User: The target is flagellar FliJ protein from Campylobacterales.

Target sequence: MIKKLFNLKKSQTDQKLMFKAELLNSISLFEEQIDDLKRNINTTSVDRHGAISDFMILEIHKDSLRREAKKLESQKNFLLSKLTKVNLEIVQLQKEAEQYDYLLKEEKKELYKKLLLAEEEQASEFIQSRYITG

Starting nanobody, numbered sequentially along the chain: QLQLQESGPGLVKPSETLSLTCTVSGGHSNLGIFQWGWIRQPPGKGLEWIGHILAARPPWYEPSLENRVTISVDTSKNQFSLKLSSVTAADTAVYYCARMVVRGSFDHRGQGTLVTVSS

All structures and binding outcomes here are predicted, not measured.

The first design changes L to T at position 54, in the binder's CDR2, where leucine rests against target Q75, F78 and L79. Does this undermine the starting design's predicted binding?

Expert: Yes, it undermines it severely, and the prediction yields no reliable bound arrangement. Threonine is shorter and more polar, so it probably covers the hydrophobic target pair F78 and L79 poorly. The start remains the current lead.

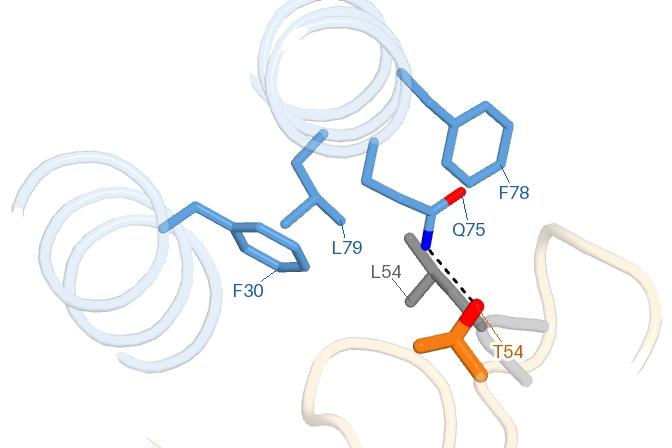
L to T at position 54 near target F30, Q75, F78 and L79, with the old side chain gray, the new orange and target residues blue. Here and below, any dashes link polar atoms that lie close in one sampled model; some don't hold up in repeat predictions, and the text doesn't count them.

User: Take N to M at position 30 with L to Y at position 54. Binder N30, in CDR1, grazes target F19 and E22, while L54 meets target Q75, F78 and L79. If built, would this beat the current lead?

Expert: Probably not; it is predicted to fall far short, with no dependable placement. Tyrosine may be too bulky for leucine's spot, though the methionine could share the blame.

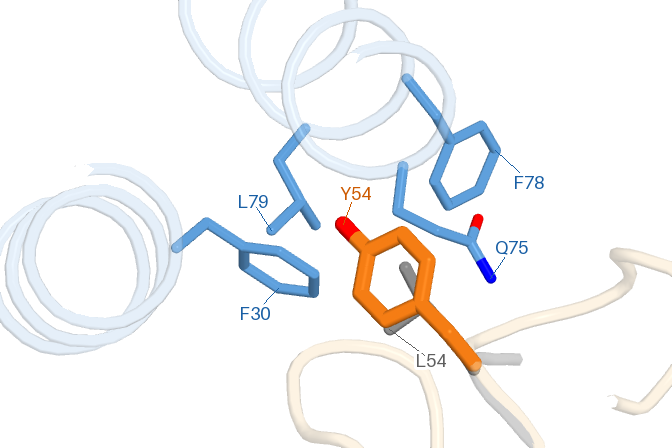
L to Y at position 54, overlaid on the earlier pose, with target Q75, F78 and L79.

User: Binder Q35 lies against target F30, and binder R57 hydrogen-bonds to target S74 and Q75 and leans on F78. Rate Q to L at position 35 with R to N at position 57.

Expert: Very harmful, most likely. No convincing complex is predicted. Asparagine may lack the reach for arginine's hydrogen bonds, but the two replacements cannot be judged separately.

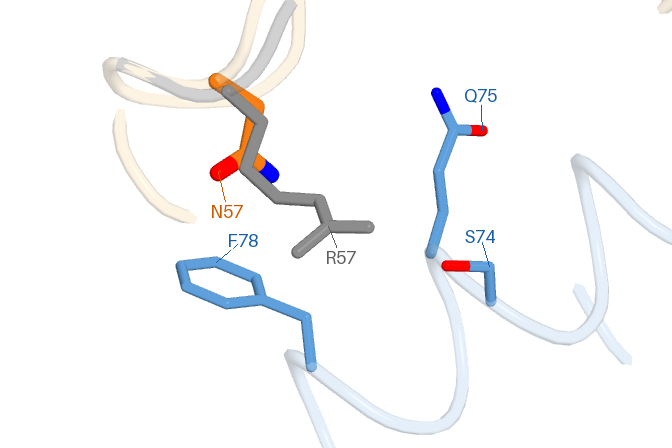
R to N at position 57 beside target S74, Q75 and F78.

User: In CDR1, binder F34 sits against target S26. Is the effect of F to Y at position 34 on affinity positive, negative or null?

Expert: Strongly negative, as predicted, and the binder's placement becomes uncertain. Tyrosine adds only a hydroxyl, which suggests there is little room or no polar partner at the ring's tip.

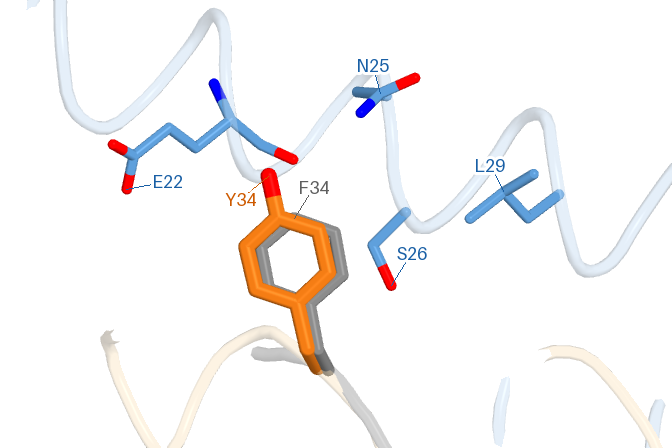
F to Y at position 34, overlaid on the earlier pose, with target N25, S26 and L29.

User: Is L to H at position 54, replacing the leucine against target Q75, F78 and L79, going to make binding worse?

Expert: Yes, far worse in the prediction, with no trustworthy contacts to inspect. A flat, polar ring is probably a poor substitute for leucine on this largely greasy patch.

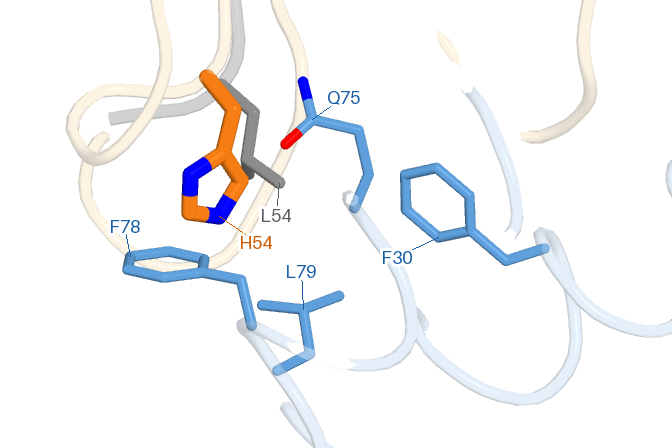
L to H at position 54, overlaid on the earlier pose, with target Q75, F78 and L79.

User: Consider F to W at position 34 with R to A at position 57. The phenylalanine touches target S26, and the arginine target S74, Q75 and F78. Does this undermine what the current lead does well?

Expert: Yes, it undermines predicted binding, and no clear docking emerges. Tryptophan may crowd its site, while alanine cannot make side-chain hydrogen bonds. Either could account for the decline.

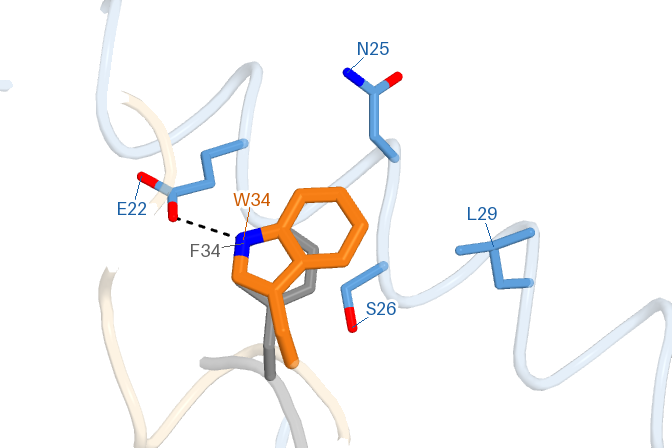
F to W at position 34 near target E22, N25, S26 and L29.

User: Suppose a design had only L to V at position 54, at the contact with target Q75, F78 and L79. Would it beat the current lead?

Expert: Probably not; its computed binding falls short, and its position is unresolved. Valine is hydrophobic but one carbon shorter, so greasiness without reach seems insufficient.

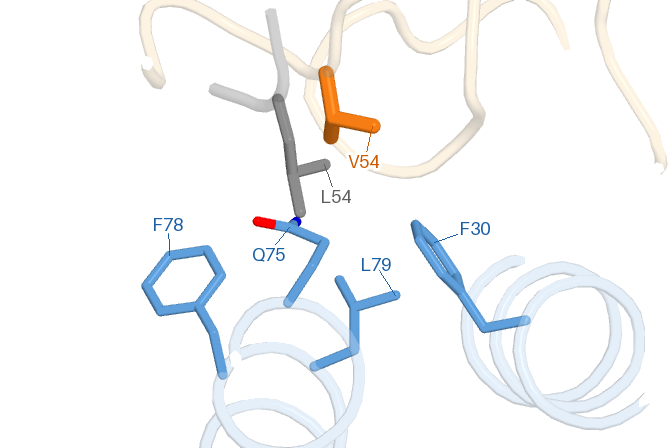
L to V at position 54 near target Q75, F78 and L79.

User: Rate F to G at position 34, which replaces the ring lying on target S26.

Expert: Harmful, most likely. The prediction does not settle on a bound arrangement. Glycine leaves no side chain for packing and may also loosen CDR1.

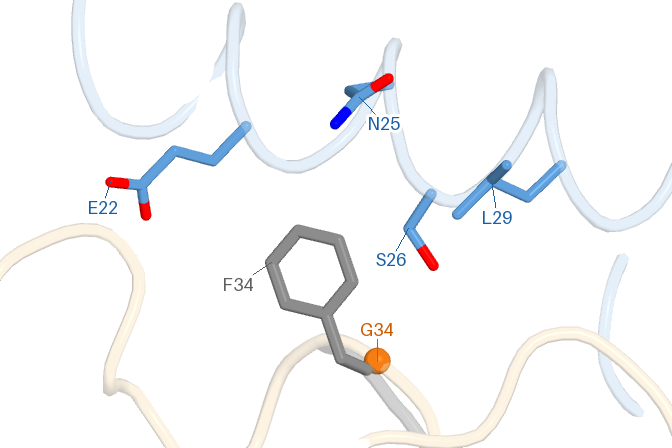
F to G at position 34, overlaid on the earlier pose, with target N25, S26 and L29.

User: Binder L54 contacts target Q75, F78 and L79, and V101 in CDR3 contacts target Q33. Is L to I at position 54 with V to A at position 101 positive, negative or null for affinity?

Expert: Negative, by prediction, with no reliable interface. Isoleucine branches nearer the backbone than leucine and may fit differently, while alanine offers less surface. Neither effect is isolated here.

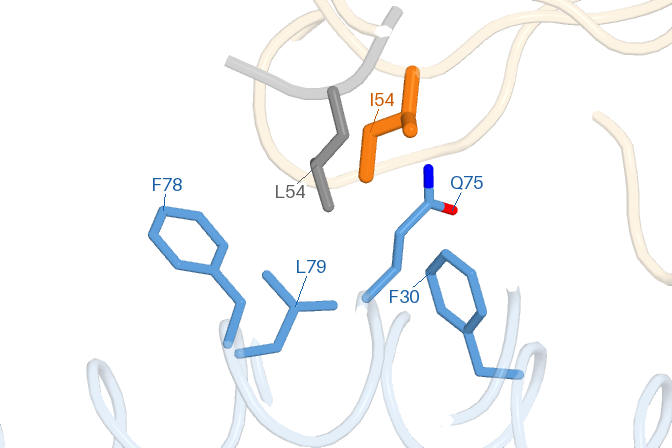
L to I at position 54 near target Q75, F78 and L79.

User: Binder G32 hydrogen-bonds through its backbone to target K82, and binder R57 engages target S74, Q75 and F78. Will G to D at position 32 with R to S at position 57 bind worse?

Expert: Yes, it is expected to bind worse, and where it sits is unclear. Aspartate might attract the target lysine, but could also restrict a backbone that needs glycine's freedom. Serine probably falls short of arginine's partners.

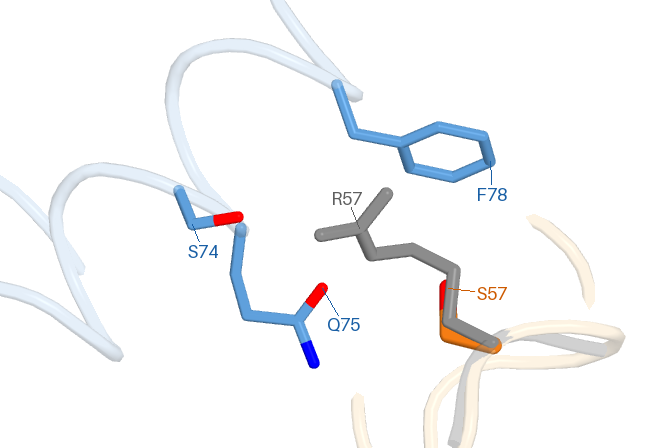
R to S at position 57, overlaid on the earlier pose, with target S74, Q75 and F78.

User: Binder A55 touches target F78, and binder V101 target Q33. Does A to G at position 55 with V to I at position 101 undermine the current lead?

Expert: Yes, predicted binding suffers greatly, with no credible complex. Losing alanine's methyl could weaken packing, or isoleucine could fit awkwardly, but no contacts are available to decide. The start is still the current lead.

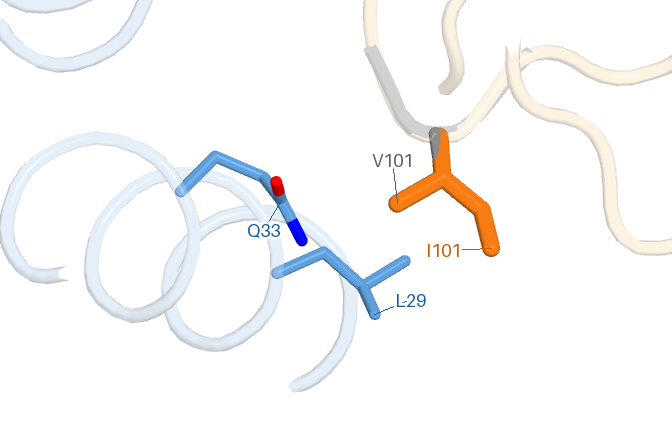
V to I at position 101, overlaid on the earlier pose, with target L29 and Q33.

User: Assuming V to L at position 101 were built alone, replacing the valine against target Q33, would it beat the current lead?

Expert: Most likely, yes; it is predicted to bind better. Binder L101 still meets target Q33. Elsewhere, binder I33 gains contact with target L79, and binder R103 forms a backbone hydrogen bond to target E68. Leucine's extra reach may seat the loops better. This design becomes the current lead.

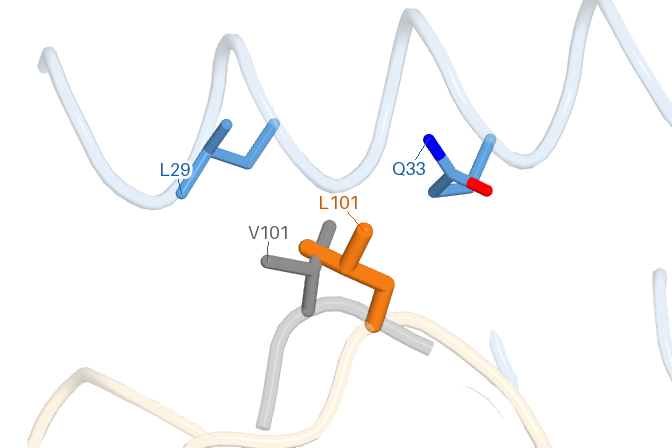
V to L at position 101 beside target L29 and Q33.

User: Binder I33 nestles among target F19, E22, L23 and L79, with a backbone hydrogen bond to S26, and binder L101 meets target Q33. Rate I to R at position 33 with L to D at position 101.

Expert: Very harmful, most likely, with no firm placement predicted. Both replacements put charges where hydrophobic side chains pack, and stripping water from those charges is probably costly.

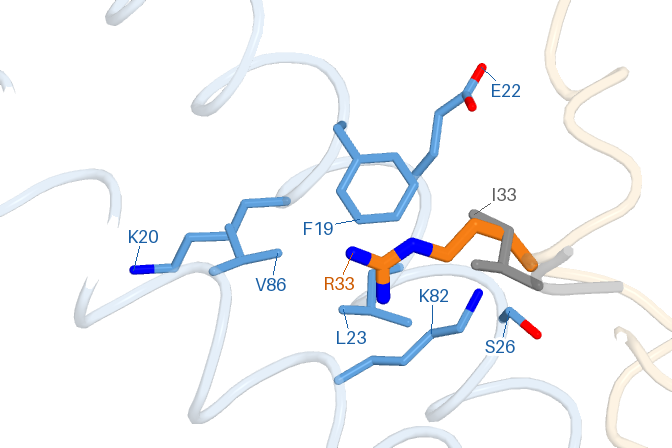
I to R at position 33, overlaid on the earlier pose, with target F19, E22, L23 and S26.

User: Binder W60 lies against target K71, while binder S105 has no steady target contact. Is the effect of W to D at position 60 with S to R at position 105 positive, negative or null?

Expert: Positive for predicted affinity. Binder D60 keeps contact with target K71 and adds a salt bridge to it, despite the like charge of target E68 nearby. Binder R105 only brushes target Q33 and D36. Better charge pairing is a plausible reason, though neither replacement is tested alone. Both carry forward into the current lead.

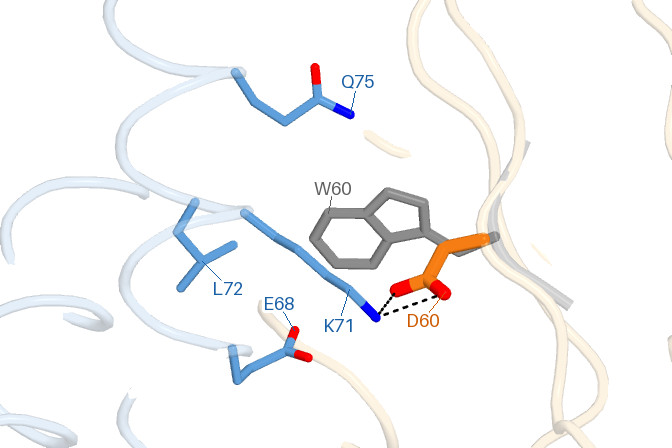
W to D at position 60 near target E68, K71, L72 and Q75.

User: Binder R57 hydrogen-bonds to target S74 and Q75 and lies along Q75 and F78. Is a design with just R to S at position 57 going to bind worse?

Expert: Yes, far worse, as modelled. Serine only skims target Q75. Backbone hydrogen bonds from binder H28 to target E22 and from binder G32 to target K82 vanish, as does binder L54's contact with target L79. Binder F34 and A56 pick up target N25 and F78, respectively, without making up the loss. Arginine appears to steady the interface well beyond its own loop.

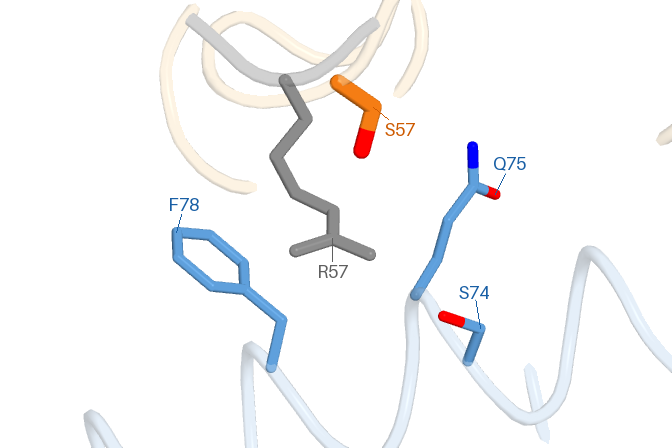
R to S at position 57 beside target S74, Q75 and F78.

User: Binder H28 touches target N25 and makes a backbone hydrogen bond to E22, while binder V102 now rests on target E68 and L72. Does H to G at position 28 with V to R at position 102 undermine the current lead?

Expert: No, it is predicted to build on it. Binder G28 keeps the backbone bond. Binder R102 lies against target Q33, L37, E68 and L72, hydrogen-bonds to Q33 and forms salt bridges with D36 and E68. Binder D60 also no longer sits close to target E68. Arginine's long stem and charged tip seem suited to leucines flanked by acids, although the glycine may contribute. Both replacements join the current lead.

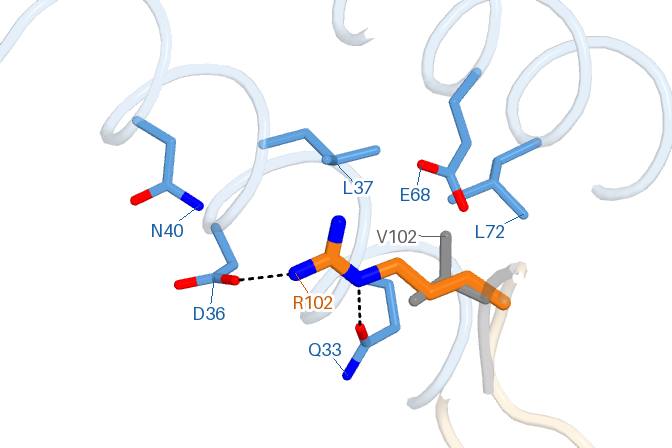
V to R at position 102 among target Q33, D36, L37, E68 and L72.

User: Binder R102 has that network around target D36 and E68, and binder R105 now also forms a salt bridge with target D36. Would R to Y at position 102 with R to H at position 105 beat the current lead?

Expert: Probably not; predicted binding falls far short, and the binder docks differently. Its Y102 touches target Q33, D36, L37, E68 and L72 and hydrogen-bonds to E68, while its H105 merely grazes target Q33. The salt bridges at both positions are gone, suggesting that packing cannot replace positive charge here.

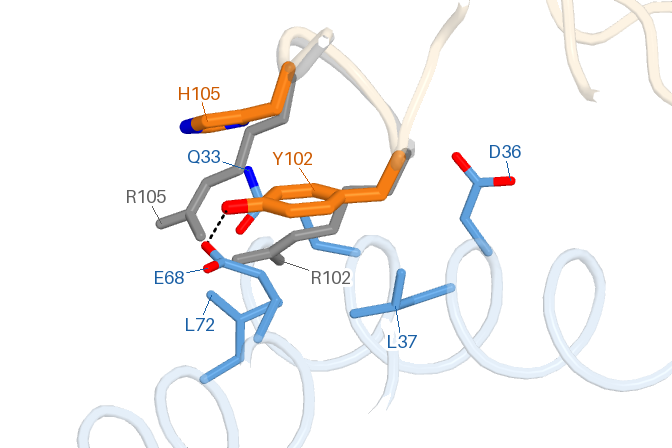
R to Y at position 102 and R to H at position 105, with the old binder overlaid on the new pose, near target Q33, D36 and E68.

User: Binder L54 covers target Q75, F78 and L79. Binder R103 touches target E68 and bonds to it through the backbone, but lies near the positive target K71. Rate L to Y at position 54 with R to N at position 103.

Expert: Very harmful, most likely. The predicted pose changes, with binder Y54 against target N40 and binder N103 making no lasting contact. Tyrosine may not fit leucine's site, though losing the arginine could matter too.

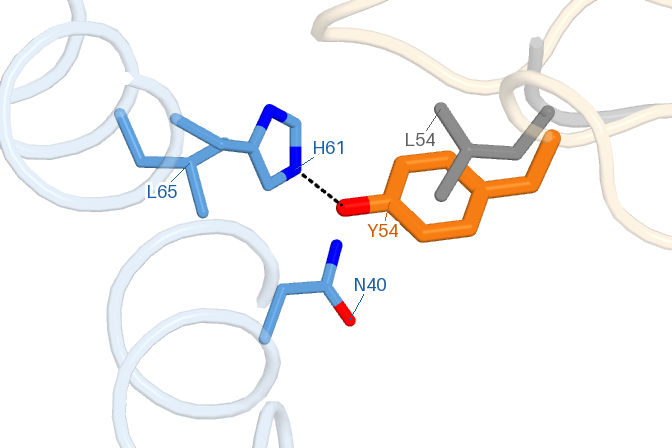
L to Y at position 54, with the old binder overlaid on the new pose, near target N40, H61 and L65.

User: Which design is best overall, and what does this target want from a binder?

Expert: The best combines H to G at position 28, W to D at position 60, V to L at position 101, V to R at position 102 and S to R at position 105. It is predicted to bind far better than the start, with a confidently modelled interface.

Its sequence: QLQLQESGPGLVKPSETLSLTCTVSGGGSNLGIFQWGWIRQPPGKGLEWIGHILAARPPDYEPSLENRVTISVDTSKNQFSLKLSSVTAADTAVYYCARMLRRGRFDHRGQGTLVTVSS

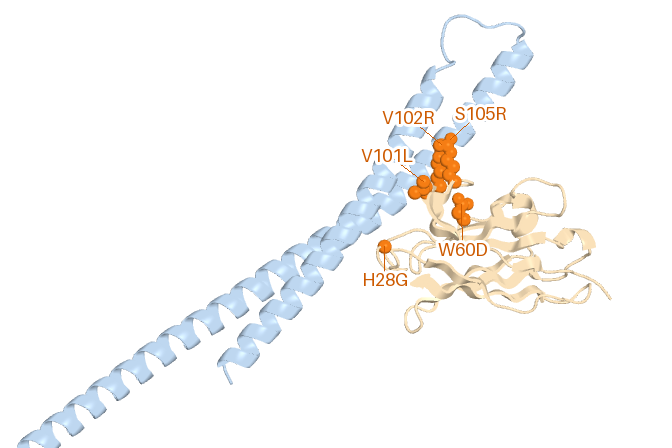
The whole final complex, with the target pale blue, the binder pale orange and side chains that differ from the start as orange spheres.

In CDR1, the predictions favor keeping G32 by target K82, hydrophobic I33 against target F19 and L23, and F34 against target S26 and L29. In CDR2, they favor L54 on target F78 and L79, the long R57 reaching target S74 and Q75, and acidic D60 opposite target K71. In CDR3, they favor L101 on target L29 and Q33, with arginines at 102, 103 and 105 facing the acidic patch of target D36 and E68. Support for binder positions 32, 33, 60, 102, 103 and 105 comes only from paired replacements.

The predictions argue against changing the shape or polarity of binder L54 and F34, shortening R57, putting charges at 33 and 101 together, or giving up the CDR3 salt bridges.